Client: The target is ribosomal RNA large subunit methyltransferase H from Streptococcus pyogenes serotype M3: MKVKLICVGKLKERYLKDGISEYQKRLSRFCQFEMIELTDERTPDKASFADNQLIMSKEAQRIHKKIGERDFVIALAIEGKQFPSETFSELISGVTVKGYSTITFIIGGSLGLDSIIKKRANMLMSFGLLTLPHQLMRLVLTEQIYRAFMITKGSPYHK

The starting design is a 64-residue minibinder: NNLTDAQIEAQAQNIAAKLLADKALSRERWVKMLQKEYEKFKKNGELTDRLDKFFKRAMELFRQ

Predicted complex (target, then binder):
């Protein structure tokens, strides 16, 4: 199984890079994991609604180019469903049974995801109503993907 | 939307619970990463009251 994580913006802090790298190394035992970092758009200080919509649209175009036509797409959004780790593990396992070979997770930029990406997504997922820093969400999501494989394996990592 | 203190607390507990069962990275490493993110957002003037409460509570839960 291939797992892609499409992220808008590059990791800037060594401590985040190091933490994510630890989980990426561990994930390589269970799947082909690929993190795809896309360039974010500069947000003007006094951006209008139209400015923000244009920025989100440009980011969506870049995201769309990295989504495979047959990918199972999970986009992160606050209105998405919150999953216990066991349920998330069942979801990931079930994607293969449904005939998908690639799961693609999407974390948008600071303005969020354009509706066209949300419409393409097979589902929306949330880590809660408070919007967390996107690079922290990247780390949390990467850990949760690793935990999902460990739950499926029956490893004591999850308990 | 204005989030309540209870909603922020629940999110901090949920995130901490997901990560506390993690044996891949130590609790000390998670606390250090959260502390560095907290200080970054504080320094940049990007730390809202809600994020401040979230970071402080999450770090506290990791130290238990």

Where does it sit?

Consultant: Its three helices and their loops cover the target's loop from Phe127 to Pro133, the following helix bearing Leu136 and Leu139, and another helix bearing Tyr15 and Tyr23. The structures and binding effects, however plausible, are computed rather than measured. Each variant is compared with the baseline, the best design so far.

Client: Take isoleucine in place of Met33, which lies in the binder's second helix against target Tyr15 and Leu139. Is that a tighter or a looser binder?

Consultant: Far tighter, by prediction, and it becomes the baseline. Isoleucine touches the same two residues, while binder Trp30 loses a hydrogen bond to target Tyr23, so the contacts don't explain the gain. Perhaps the stiffer, branched side chain gives up less freedom on binding.

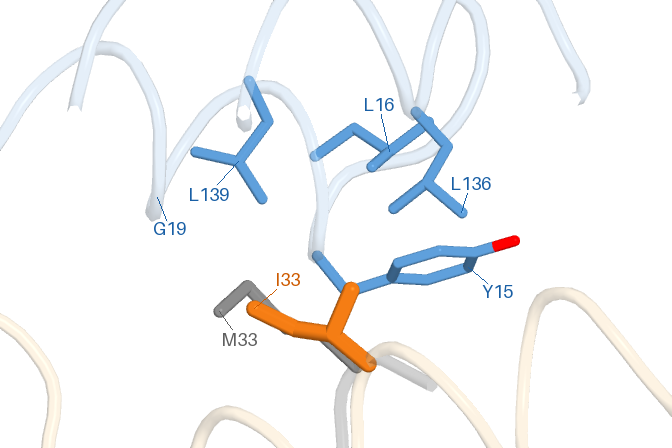
Isoleucine (orange) in place of binder Met33 (gray), with target Tyr15, Leu136 and Leu139 among the residues in blue. Dashes in these pictures mark polar contacts in a single prediction; the text goes by what most predictions agree on, which may be fewer bonds.

Client: Neighboring Leu34 rests on target Leu136. Suppose I claim that phenylalanine in its place makes a better binder. Do you agree?

Consultant: I agree, it is predicted to bind better, and the swap is kept. The ring still meets Leu136, and binder Glu37 now reaches that leucine too. The larger side chain probably covers this hydrophobic spot more fully.

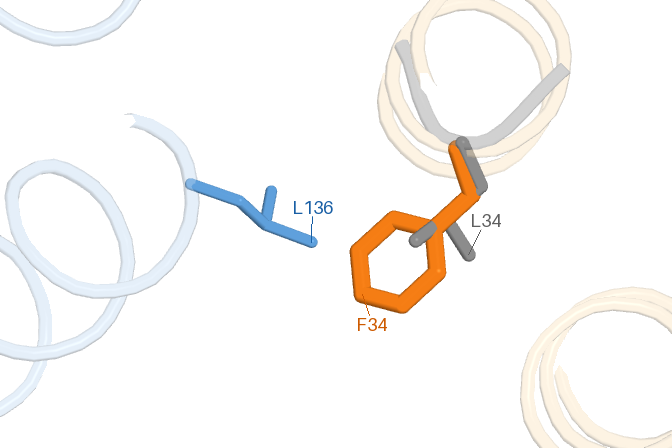
Phenylalanine in place of binder Leu34, beside target Leu136.

Client: Further along that helix, Phe41 sits against target Pro133. Does leucine in its place sacrifice binding strength?

Consultant: No, predicted strength is preserved, and the baseline stands. Leucine also meets Pro133, suggesting that this contact doesn't require an aromatic ring.

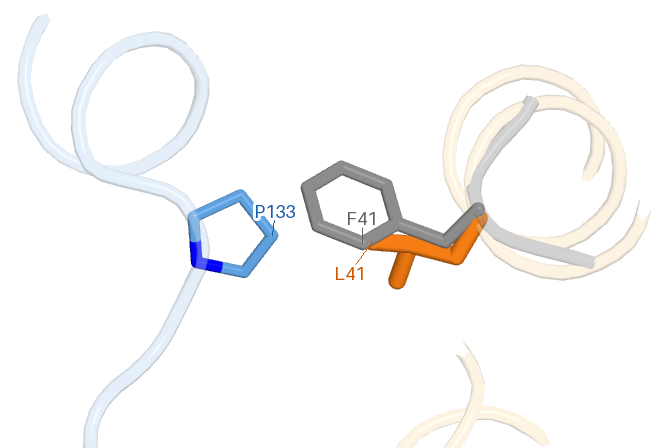
Leucine in place of binder Phe41, beside target Pro133.

Client: What about threonine in place of Lys36, which touches target Tyr15 from the same helix? Tighter or looser?

Consultant: Neither; computed affinity roughly matches the baseline, so lysine stays. Threonine keeps the Tyr15 contact, and binder Glu37 picks up target Pro133. Lysine's length and charge seem dispensable here.

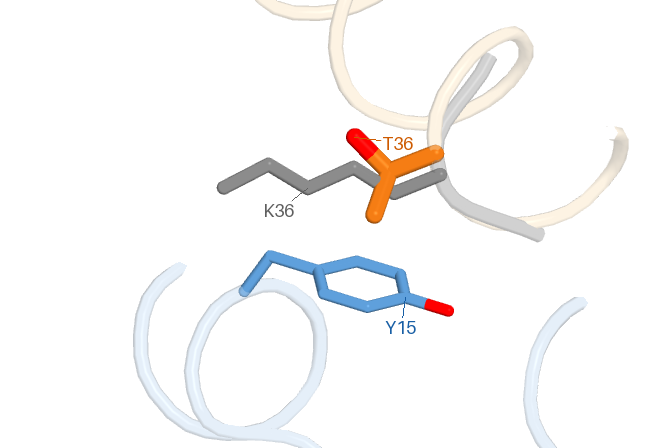
Threonine in place of binder Lys36, beside target Tyr15.

Client: In the binder's third helix, Phe54 spans target Leu130 and Leu132. Would you agree that leucine in its place binds better?

Consultant: I disagree; it is predicted to bind far worse. Leucine reaches Leu130 but not Leu132. Binder Ile15 also loses target Phe127, although binder Leu25 gains target Gly19. The ring is probably needed to bridge the two leucines, and it stays.

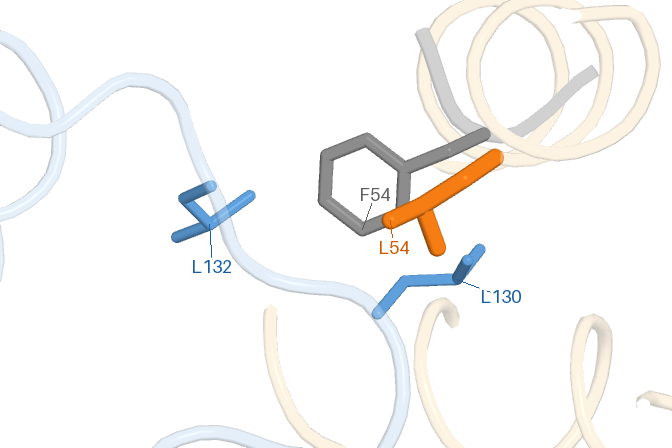
Leucine in place of binder Phe54, with target Leu130 and Leu132.

Client: Lys23, in the loop after the binder's first helix, leans on target Tyr157. Does phenylalanine in its place cost binding strength?

Consultant: Yes, the predicted loss is large, so the swap is dropped. The ring leaves Tyr157 and only grazes target Arg26. It may be unable to lie where the flexible lysine does, though that hardly explains so large a loss.

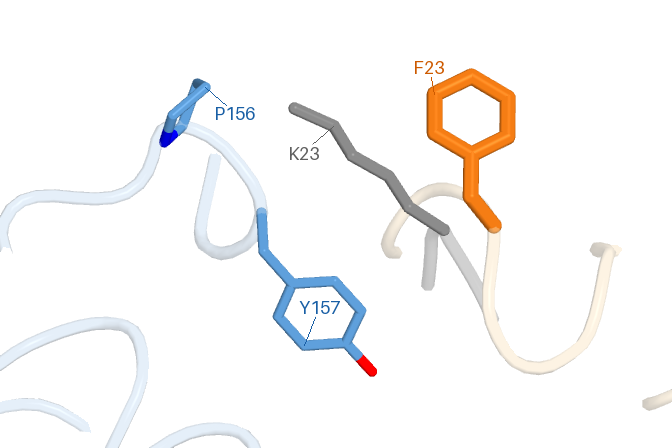
Phenylalanine in place of binder Lys23, with target Pro156 and Tyr157.

Client: And with methionine in place of that same Lys23 beside target Tyr157, is binding tighter or looser?

Consultant: Looser, in the prediction, and lysine stays. Methionine only brushes Tyr157, though binder Lys18 gains a backbone hydrogen bond to target Gln144. A long, flexible chain alone apparently doesn't replace lysine.

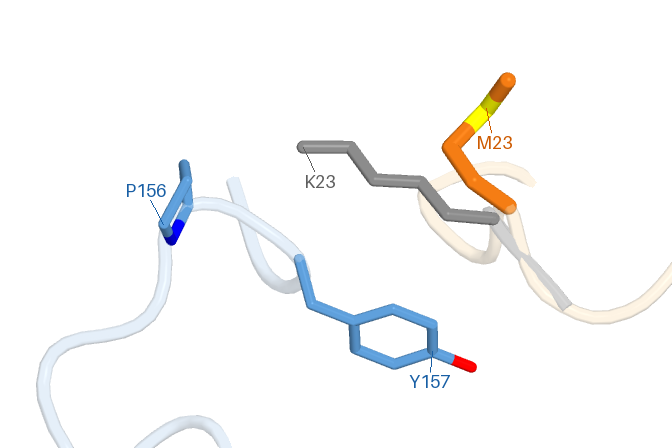
Methionine in place of binder Lys23, with target Pro156 and Tyr157.

Client: Phe55, in the binder's third helix, covers target Pro133 and Leu136. Say I claim aspartate in its place is an improvement.

Consultant: I disagree; expected binding is far worse, and Phe55 stays. The variant can't be placed reliably on the target, so its contacts are unknown. A likely cause is the cost of burying a short, charged side chain against a nonpolar patch.

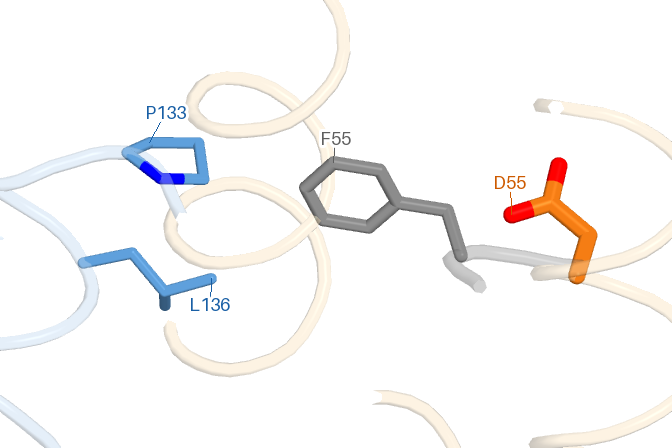
Aspartate in place of binder Phe55, overlaid on the baseline's pose, with target Pro133 and Leu136.

Client: In the binder's first helix, Ile15 touches target Phe127. Does phenylalanine in its place give up any strength?

Consultant: Yes, modelled binding weakens, so isoleucine stays. Yet the ring keeps Phe127 and adds target Leu132, Met137 and Val140. Those contacts don't account for the loss; the extra bulk may fit only with strain.

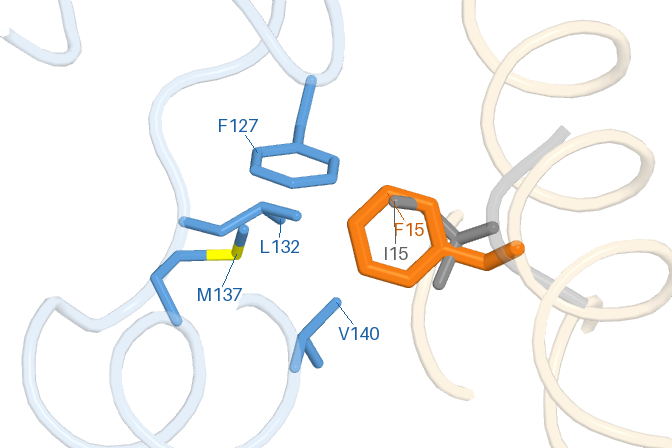
Phenylalanine in place of binder Ile15, with target Phe127, Leu132, Met137 and Val140.

Client: Back at binder Phe41, on target Pro133, does tyrosine in its place tighten or loosen binding?

Consultant: Neither; predicted affinity is about level, and the baseline is unchanged. Tyrosine rests on Pro133 as phenylalanine and leucine do, so its hydroxyl appears to add little.

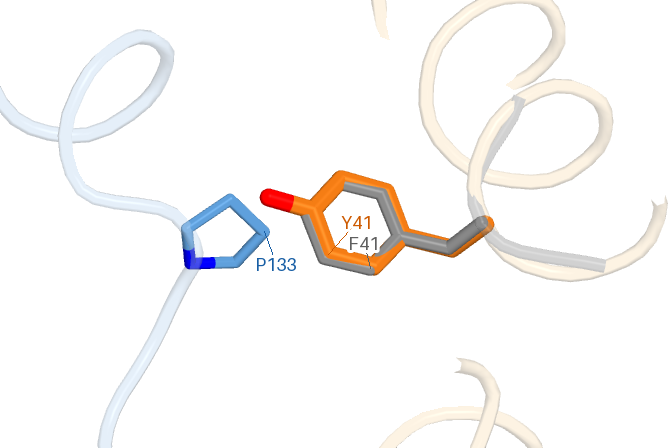
Tyrosine in place of binder Phe41, beside target Pro133.

Client: Gln11, in the binder's first helix, hydrogen-bonds to the backbone of target Phe127, Leu129 and Leu130, and lies against Gly128 and Leu130. Serine in its place binds better: agree or disagree?

Consultant: Disagree; it is computed to bind far worse, and glutamine stays. Serine loses those hydrogen bonds and scarcely reaches Leu129 and Leu130. Binder Ile15 also loses Phe127, and binder Lys40 its salt bridge to target Glu13. Serine is polar, but presumably too short to secure this loop as glutamine's amide does.

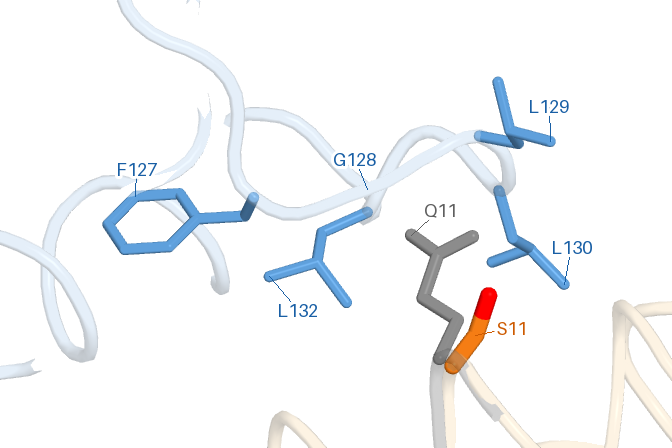
Serine in place of binder Gln11, with target Phe127, Gly128, Leu129, Leu130 and Leu132.

Client: That Lys40, in the second helix, both touches target Glu13 and pairs with its charge. Does arginine in its place sacrifice strength?

Consultant: No, expected strength holds about steady, and the baseline keeps lysine. Arginine touches Glu13 without the salt bridge and hydrogen-bonds to target Tyr15. The exchanged interactions may roughly cancel.

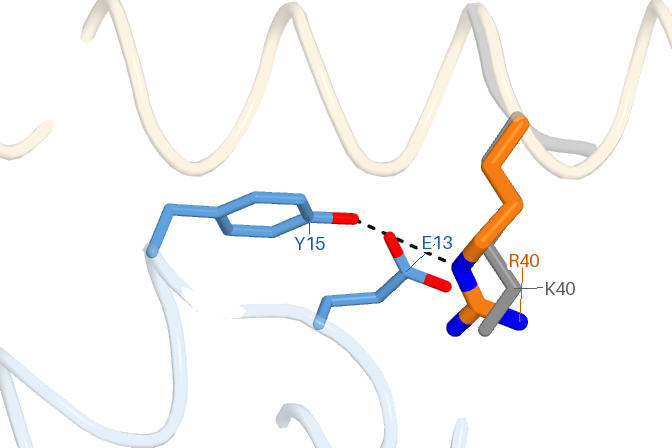
Arginine in place of binder Lys40, with target Glu13 and Tyr15.

Client: Consider proline in place of binder Ile15, the first-helix contact with target Phe127. Tighter or looser?

Consultant: Far looser, as modelled, so it isn't adopted. Proline merely skims target Ser85, and binder Lys18 loses its contacts with target Phe83, Gln144 and Arg147. Lacking a backbone amide hydrogen, proline probably distorts the helix and displaces Lys18 one turn along.

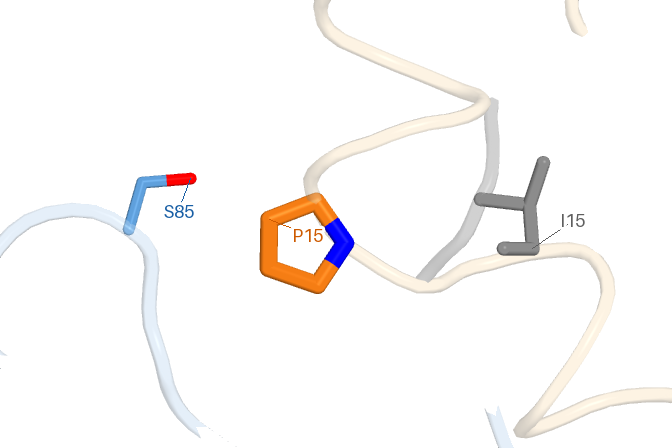
Proline in place of binder Ile15, with the baseline binder overlaid on the new pose, near target Ser85.

Client: Binder Ala24, in the loop between the first two helices, touches target Tyr23 and Arg26. Would you agree that proline in its place binds better?

Consultant: I would; predicted binding improves, and this becomes the baseline. Proline keeps both contacts and adds target Glu22. Binder Lys18 and Leu20 gain backbone hydrogen bonds to target Gln144 and Arg147 respectively, while binder Leu25 loses Glu22 and binder Trp30 loses Tyr23. Proline's rigidity may hold this loop in a shape that suits the target.

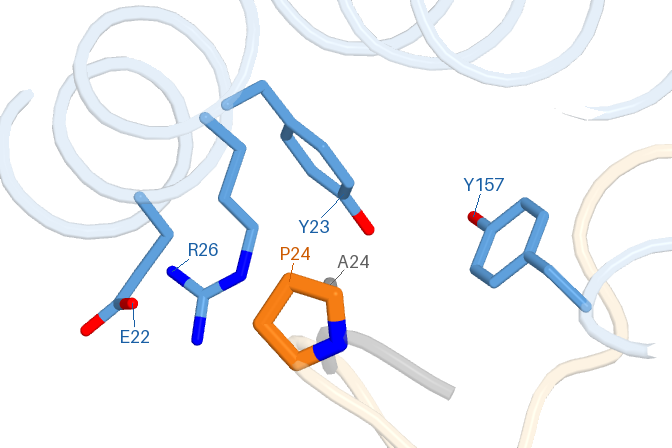
Proline in place of binder Ala24, with target Glu22, Tyr23, Arg26 and Tyr157.

Client: Leu19, in the binder's first helix, nestles against target Val140 and Glu143. Does tryptophan in its place cost strength?

Consultant: Yes, a great deal by prediction, so leucine stays. Tryptophan makes a backbone hydrogen bond to target Arg147 but loses both of leucine's contacts, and binder Ile15 and Lys18 come away from target Phe127. The double ring is probably too bulky for the space.

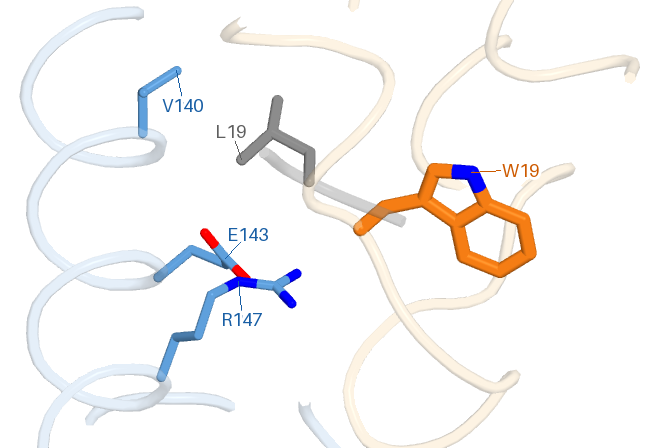
Tryptophan in place of binder Leu19, with target Val140, Glu143 and Arg147.

Client: In this baseline, the binder's loop residue Lys23 only grazes target Tyr157. Is the variant with tryptophan in its place tighter or looser?

Consultant: Neither; computed affinity is about the same, and lysine stays. Tryptophan lies against target Arg26, and binder Arg29 gains a salt bridge to target Glu22. These may compensate for removing lysine, but the neighboring Pro24 is now present, so comparison with phenylalanine and methionine is indirect.

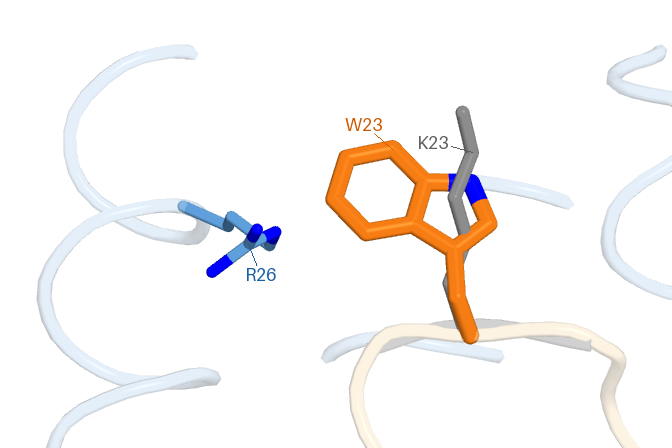
Tryptophan in place of binder Lys23, beside target Arg26.

Client: Which design comes out best overall?

Consultant: The one carrying Ile33, Phe34 and Pro24, predicted to bind far better than the start: NNLTDAQIEAQAQNIAAKLLADKPLSRERWVKIFQKEYEKFKKNGELTDRLDKFFKRAMELFRQ

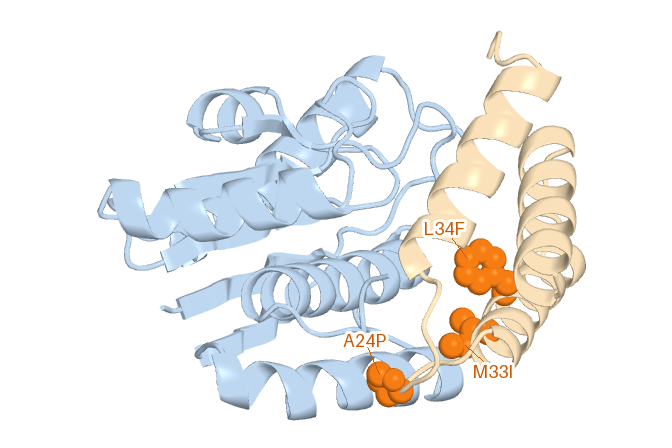
The final complex, with the target pale blue, the binder pale orange and the side chains that differ from the start as orange spheres.

Client: So what does this target want from a binder?

Consultant: The predictions favor well-fitted hydrophobic side chains alongside a polar anchor. That anchor is binder Gln11, long enough to hydrogen-bond to the backbone of the target's loop at Phe127 to Leu130. Binder Phe54 spans target Leu130 and Leu132, while binder Phe55 and Phe34 gather around target Leu136. Isoleucine is favored at binder position 33, against target Tyr15 and Leu139, and proline at loop position 24.

Other binder positions appear more forgiving: 36 accepts lysine or threonine, 40 lysine or arginine, and 41 phenylalanine, leucine or tyrosine. At 23, no swap beats lysine; tryptophan matches it beside Pro24, while phenylalanine and methionine fall short beside Ala24.

The predictions argue against shortening binder Gln11 or Phe54, putting an acidic residue at 55, or interrupting the first helix with proline. At 15 and 19, facing target Phe127 and Val140, they favor isoleucine and leucine over bulkier rings.